Interviewer: Our target is a DUF4406 domain-containing protein from Eubacteriales, possibly just one domain of it: MTQTKGVVYLAGPISSNLDGYQREFSIARELVRGAGYTTVDSTFLPLGLKENDYMRISLAVLEAADTVVALKGWTHSQGAQIEWAYAQRTGKRRLTLAQFCEENNILNAPEDTEVGKREKAG

The starting binder is a nanobody: QVKLEESGGGLVQAGGSLRLSCAASGSTSRPSVTGWFRQAPGKEREFVADILRVSNTKYYADSVKGRFTIYRDNYKNTVYLQMNSLKPEDTAVYYCNARDIRREKDYWGQGTQVTVSS

Structure prediction before any mutation:
């Protein structure tokens, strides 16, 4: 089994950003996976489910993660806000994507930082 | 600081092609996401295409899929937008954009005009 630094759940707007959410989640996946983490999220779910079903399934996926990373616009997404609060209540680590990039020194490129193996990021 | 310089705009007949270039310069900055937005008179700036630096994954607005291709020359630190089968609706000022996710900051070029005549 390949080791990773942990499992990150990506929390971000979907229903309020139907034309752009796949792009935003793909950006986040690239950055977080490039830092050596496994990512999970709920973008595999089809559009058109009831909000309660989205929440139920998304929280189950979130349970698999150690950390929640909140994407651009998450404070205007009820689902992402619920996921963030759930992560807080259940003791999971919580970062915004910007904070994740700062912690992992993702300024220019993931390869410039070597995924946290060197001394503390800048 | 990242500086963006666009080129390649101009006047072209419908059905024609243009290639836009966005040269990024700056100390050592290479943004994670570089792309193109456009703004037609009286409209809001809209997304056209972007490319992710590490994976080269590309995204396109539905209105340009199959006609526009974004690609990058990492050696020259330049991103291109090949625009084929141009329509009058593509007329706009095209802006190069680079996203610095860590600093939550966008960098914008000054724009290049693309005009597609009927």
């Amino acid at each position: 089994m390949t080791q990773t630094k942990g499992v990150v759940y990506l929390a971000g707007p979907i229903s309020s950003n139907l034309d752009g959410y796949q792009r935003e989640f793909s950006i986040a996946r690239e950055l977080v996976r490039g830092a050596g983490y496994t990512t999970v999220d709920s973008t595999f779910l089809p559009l058109g489910l009831k909000e309660n079903d989205y929440m139920r399934i998304s929280l189950a996926v979130l349970e698999a993660a150690d950390t929640v990373v909140a994407l651009k616009g998450w404070t205007h997404s009820q689902g992402a806000q619920i996921e963030w609060a759930y992560a807080q209540r259940t003791g999971k680590r919580r970062l915004t994507l910007a904070q994740f990039c700062e912690e992992n020194n993702i300024l220019n490129a993931p390869e410039d930082t070597e995924v946290g193996k060197r001394e503390k990021a800048g | 600081q990242v500086k963006l310089e666009e080129s390649g705009g101009g006047l072209v007949q419908a059905g024609g092609s243009l290639r836009l270039s966005c040269a990024a310069s700056g100390s050592t900055s290479r943004p994670s996401v570089t792309g193109w937005f456009r703004q037609a008179p009286g409209k809001e700036r809209e997304f056209v295409a972007d490319i992710l630096r590490v994976s080269n994954t590309k995204y396109y607005a539905d209105s340009v899929k199959g006609r526009f291709t974004i690609y990058r020359d990492n050696y020259k630190n330049t991103v291109y937008l090949q625009m084929n089968s141009l329509k009058p609706e593509d007329t706009a000022v095209y802006y190069c954009n680079a996203r610095d996710i860590r600093r939550e900051k966008d960098y914008w070029g000054q724009g290049t005009q693309v005009t597609v005549s009927s």

Numbering runs sequentially along each chain. What is the site like?

Designer: It is mostly helices and loops, where the target's hydrophobic Ile27, Leu31 and Leu107 mix with charged residues such as Arg23, Glu24 and Glu30. All structures and binding effects here are computed estimates that await experimental confirmation.

Interviewer: Each round alters the running best, initially that nanobody. Does Asn56Gly gain or lose affinity?

Designer: Neither; predicted affinity is conserved. The binder repositions, but neither side of this CDR2 swap makes lasting contact with the target. We keep Asn56.

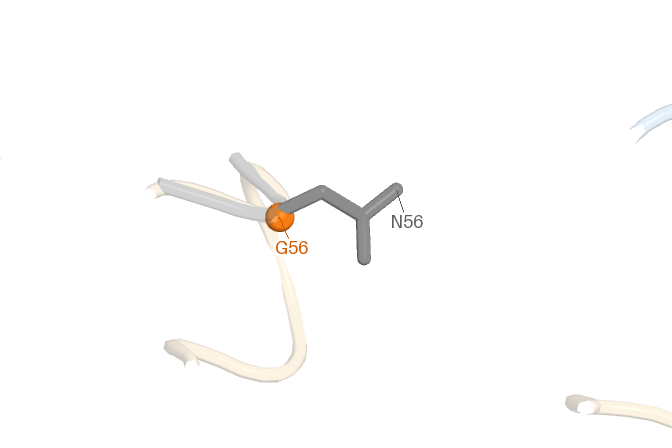
Asn56Gly, with the old binder overlaid on the new pose and no target residue near enough to draw; close-ups show old side chains gray, new ones orange and target residues blue. Only one of the repeated predictions is pictured each time, with dashes for its possible hydrogen bonds; the description keeps to bonds found in a majority of the models.

Interviewer: Does Arg99His make the association less stable?

Designer: Yes, far less stable in the prediction. In CDR3, Arg99 forms a salt bridge with target Glu24, despite the positive target Arg23 and Lys72 nearby. The histidine variant cannot be placed reliably. Histidine is shorter and mostly neutral, so this design may miss that bridge. Arg99 stays.

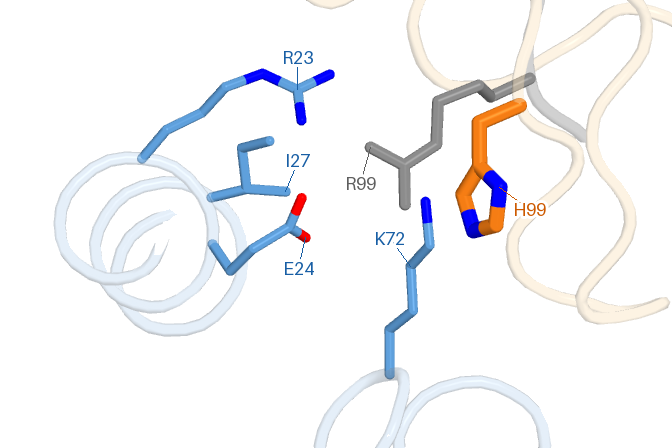
Arg99His with target Arg23, Glu24, Ile27 and Lys72.

Interviewer: Where does Asp100Asn stand against the running best?

Designer: Level in predicted binding. This CDR3 aspartate only grazes target Leu107. With the binder repositioned, asparagine brushes target Asn108, Ala109 and Glu111. Such faint contacts probably contribute little, and Asp100 remains.

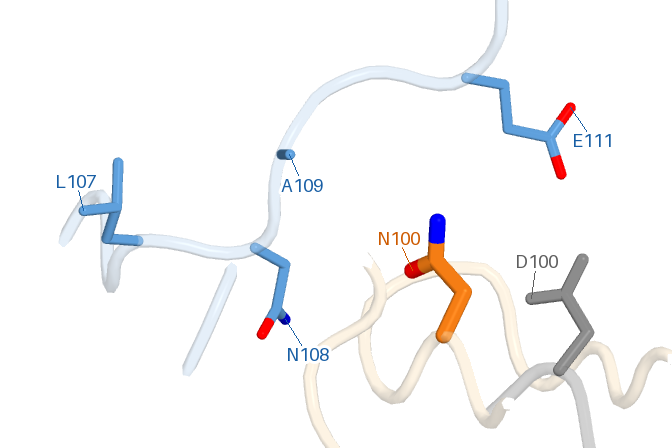
Asp100Asn with target Leu107, Asn108, Ala109 and Glu111.

Interviewer: Is affinity gained or lost with Thr28Gln, Arg99His and Arg102Ile together?

Designer: Predicted affinity holds. Position 28, in CDR1, stays off the target, and His99 rests against target Lys72. In CDR3, Arg102 has a salt bridge to target Glu102, a hydrogen bond to Asn105 and contacts with Cys101 and Leu107; isoleucine keeps only Leu107. The binder moves, bringing its Ser32 and Ile101 onto that leucine too. That may offset losing Arg99, which is evidently replaceable in some settings. None of these swaps is kept.

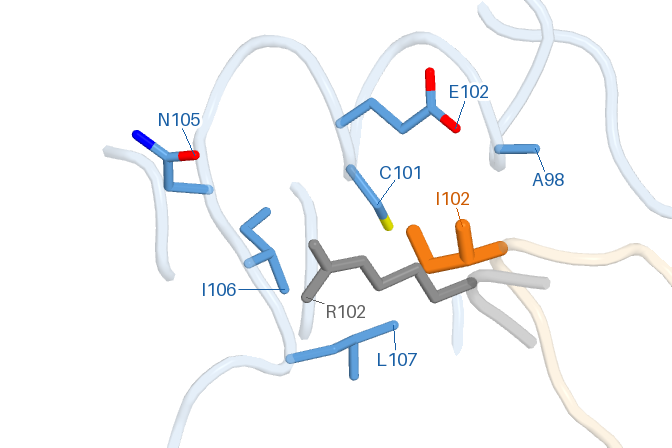
Arg102Ile with target Cys101, Glu102, Asn105, Leu107 and their neighbors.

Interviewer: Do Ser29Asn, Arg30Tyr and Ile101Asn destabilize the association?

Designer: Yes, the predicted loss is large, with no dependable pose. In the running best, CDR1's Ser29 skims target Asn108, Arg30 pairs with target Asp112, and Ile101 lies against target Leu31, Leu97 and Cys101. Polar asparagine plausibly suits that hydrophobic patch poorly, but no single swap can be blamed. All are dropped.

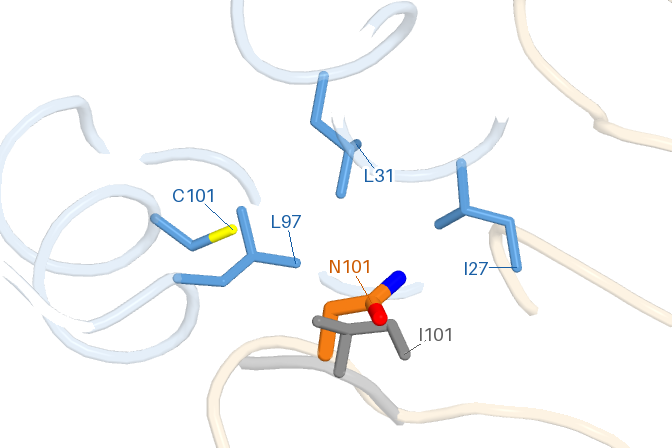
Ile101Asn with target Ile27, Leu31, Leu97 and Cys101.

Interviewer: Where does Leu52Ile place?

Designer: Level, by prediction. These similarly sized side chains both meet target Ile27 and Glu30 from CDR2. As the binder resettles, its Thr57 gains a hydrogen bond to target Glu30 and its Asp106 a salt bridge to target Lys72, while its Tyr59 loses packing against target Ser26. We keep leucine.

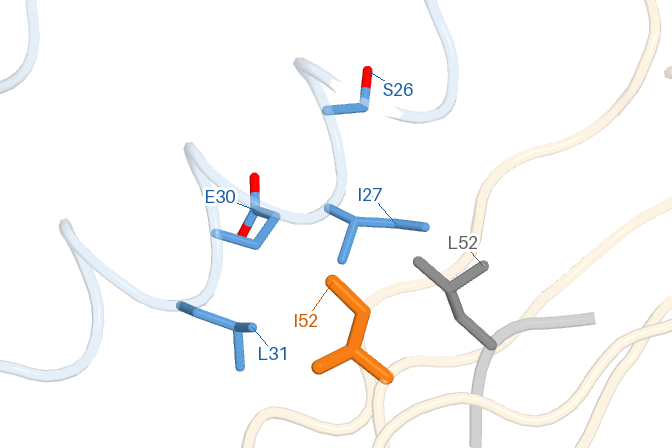
Leu52Ile with target Ser26, Ile27, Glu30 and Leu31.

Interviewer: What happens to affinity with Pro31Ile, Arg99Glu and Arg102Leu?

Designer: It is predicted to fall, and the binder's placement becomes uncertain. Pro31, in CDR1, has no stable contact to lose, but both arginines have salt bridges. Glutamate at 99 might also repel target Glu24, though the effects cannot be separated. The running best stands.

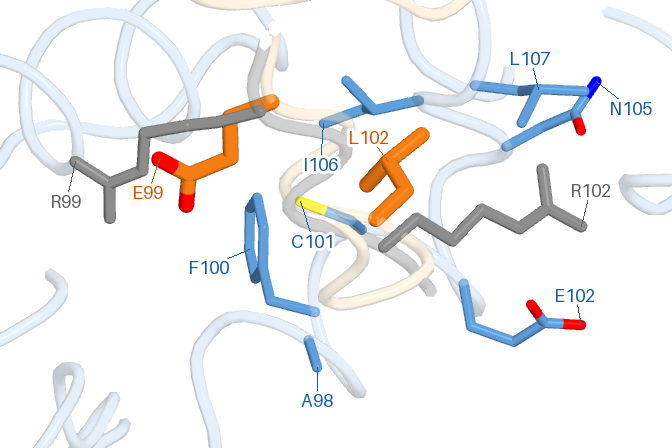
Arg102Leu and Arg99Glu overlaid on the earlier design's pose, with target Cys101, Glu102, Leu107 and nearby residues.

Interviewer: Does Arg53Ile make the complex less stable?

Designer: No, it is predicted to be more stable. This CDR2 position gives up a salt bridge with target Glu111 but still contacts target Ala109, in an altered pose. Exposed salt bridges often add little, and a compact, branched side chain may fit this loop better. This becomes the running best.

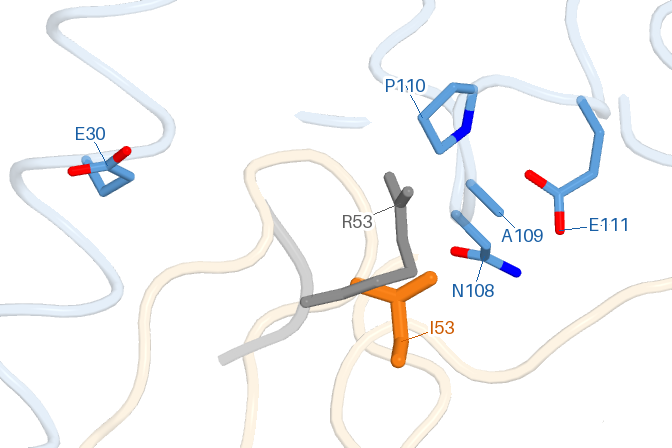
Arg53Ile with target Glu30 and the stretch from Asn108 to Glu111.

Interviewer: Where does Ser29Thr with Arg102Leu stand?

Designer: Ahead in predicted binding. Where serine only skims target Asn108, Thr29 makes a hydrogen bond with it, backbone to backbone. Leu102 sheds the salt bridge but stays against target Cys101 and Glu102, suggesting that packing suffices there. Binder Thr57 also settles against target Glu30. Both swaps carry forward and share the credit.

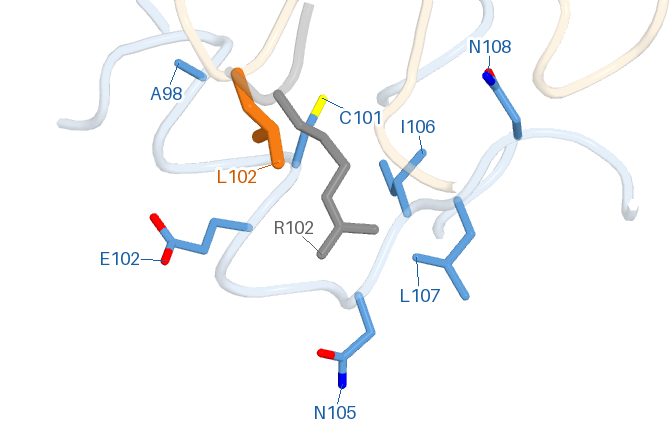
Arg102Leu with target Cys101, Glu102, Leu107, Asn108 and their neighbors.

Interviewer: Do Leu52Phe, Ile53Met and Ile101Leu gain or lose affinity?

Designer: They lose a great deal, as modelled. Phe52 adds target Ile27 to leucine's partners, now Glu30 and Leu31. Leu101 trades target Leu97 for Ile27, Leu31 and Leu107. Met53 loses isoleucine's contact with target Asn108 and its backbone hydrogen bond to Ala109. The binder moves, and its Tyr59 leaves target Ile27. The ring or the released loop could be responsible. We keep none.

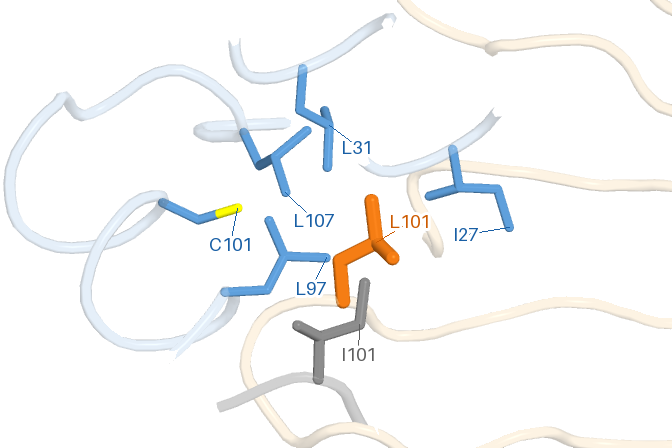
Ile101Leu with target Ile27, Leu31, Leu97, Cys101 and Leu107.

Interviewer: Is the association less stable with Val33Leu, Thr57Ser and Lys58Leu?

Designer: No, predicted stability rises. In CDR1, Leu33 meets target Ile27 as valine does, perhaps filling the space better. In CDR2, Ser57 keeps the hydrogen bond to target Glu30 but loses threonine's packing, and position 58 stays clear of the target. The pose changes too, so the cause is uncertain. All three join the running best.

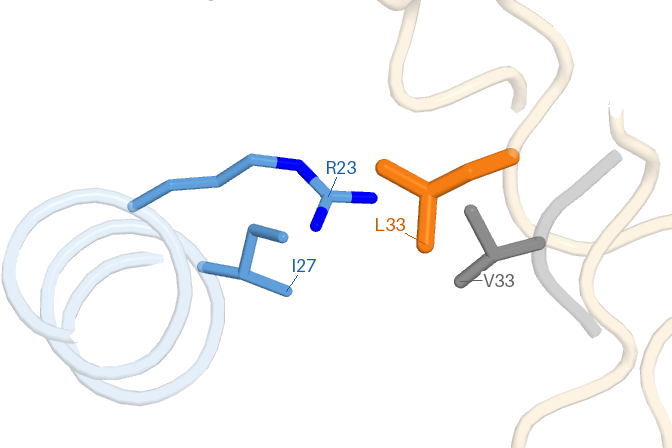
Val33Leu with target Arg23 and Ile27.

Interviewer: Where does Pro31Ile alone stand?

Designer: Level in the prediction. Neither residue engages the target. Binder Arg30 and Arg103 gain salt bridges to target Asp112, with no evident benefit. Proline stays.

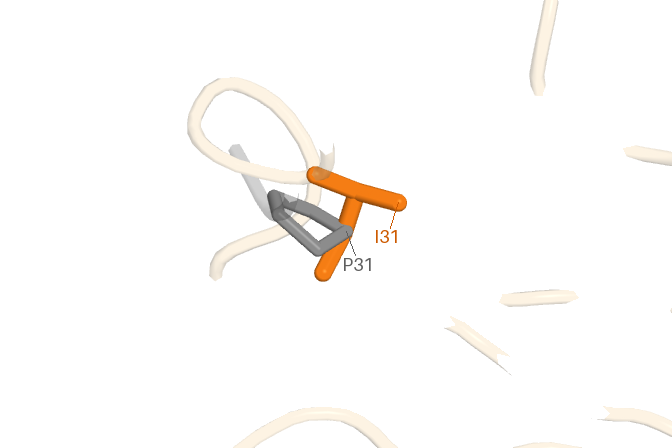
Pro31Ile, with no target residue near enough to draw.

Interviewer: Does Leu52Trp gain or lose affinity?

Designer: Predicted affinity drops sharply. Like phenylalanine, tryptophan reaches target Ile27 as well as Glu30 and Leu31. In both variants, binder Phe37 and Asn97 pick up target Arg23, while Tyr59 leaves target Ile27. Here binder Glu104 also loses target Ala98. I infer that a bulky ring disturbs the surrounding fit despite adding contacts. Leu52 remains.

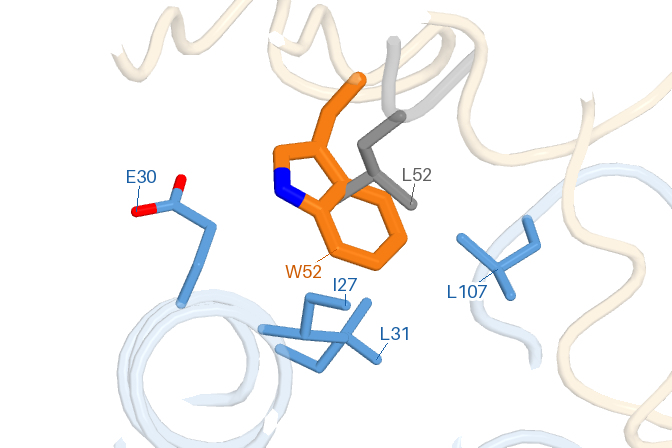
Leu52Trp with target Ile27, Glu30, Leu31 and Leu107.

Interviewer: Does Arg30Ile destabilize the association?

Designer: Yes, it is computed to be less stable. Arginine now only brushes target Ala109, whereas isoleucine sits against it, so the contacts don't explain the loss. Positive charge may suit the nearby target Glu111 and Asp112. We keep Arg30.

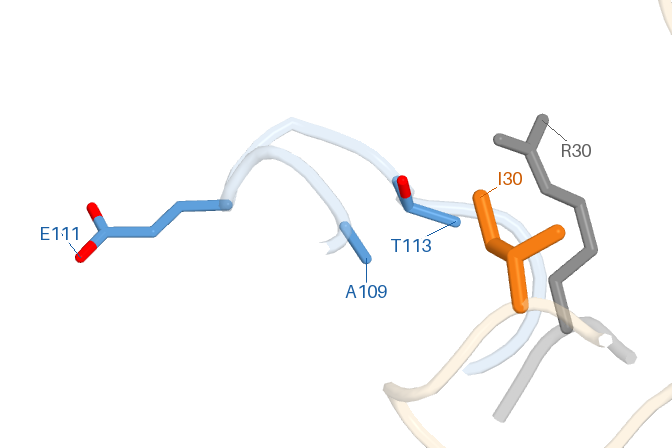
Arg30Ile with target Ala109, Glu111 and Thr113.

Interviewer: Where does Leu102Ile come out?

Designer: Level in predicted binding. Both side chains touch target Cys101, Glu102 and Leu107, so branching seems unimportant here. Binder Arg30 comes to rest against target Ala109. Leucine stays.

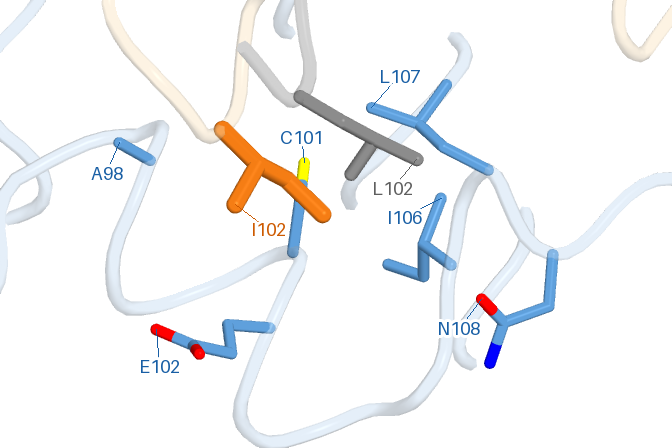
Leu102Ile with target Cys101, Glu102, Leu107 and their neighbors.

Interviewer: Does Thr34Leu gain or lose affinity?

Designer: It gains predicted affinity and is kept. Neither residue at this CDR1 position has a persistent target contact, so contacts offer no explanation. Leucine might support the loop from within the nanobody.

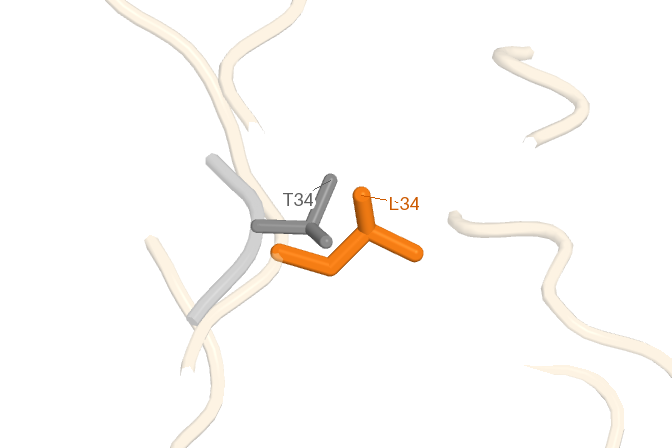
Thr34Leu, with no target residue near enough to draw.

Interviewer: Which design is best overall?

Designer: That one, carrying Ser29Thr, Val33Leu, Thr34Leu, Arg53Ile, Thr57Ser, Lys58Leu and Arg102Leu. Its predicted binding is far better than the start's, and its interface is modelled with confidence.

Its sequence is: QVKLEESGGGLVQAGGSLRLSCAASGSTTRPSLLGWFRQAPGKEREFVADILIVSNSLYYADSVKGRFTIYRDNYKNTVYLQMNSLKPEDTAVYYCNARDILREKDYWGQGTQVTVSS

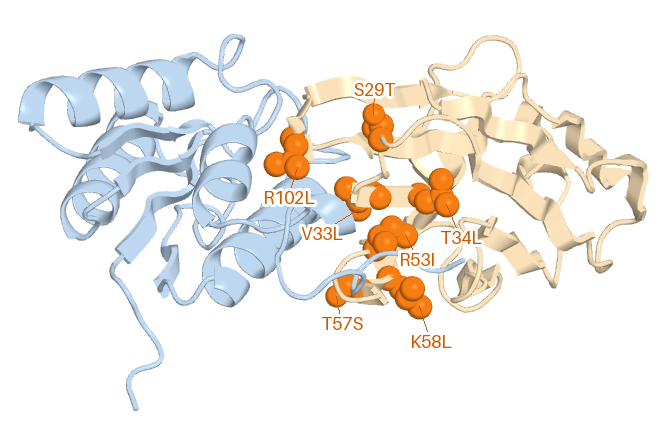
The final complex, with the target pale blue, the binder pale orange and side chains that differ from the start as orange spheres.

Interviewer: So what does this target want from a binder?

Designer: The predictions favor medium-sized aliphatic side chains over its hydrophobic surface: binder Leu33 against target Ile27, Leu52 against Leu31, Ile101 against Leu97 and Leu107, and leucine or isoleucine at 102 against Cys101 and Leu107. Binder Ser32 and Val54 also cover target Leu107. Isoleucine beats arginine at binder position 53, and leucine beats threonine at 34.

Polar partners complete the modelled interface, though most are untested individually. Binder Ser55, Ser57 and Tyr59 hydrogen-bond to target Glu30. Binder Asp50, Arg99 and Asp106 pair with target Arg23, Glu24 and Lys72 respectively, and binder Phe47 and Tyr59 lie against that Arg23.

The predictions argue against large rings at binder position 52, replacing Arg99 with histidine alone, and trading Arg30 for isoleucine. Asparagine at 101 and glutamate at 99 are suspect, though each appears only alongside other swaps. Overall, a good fit seems to matter more than extra contacts or salt bridges.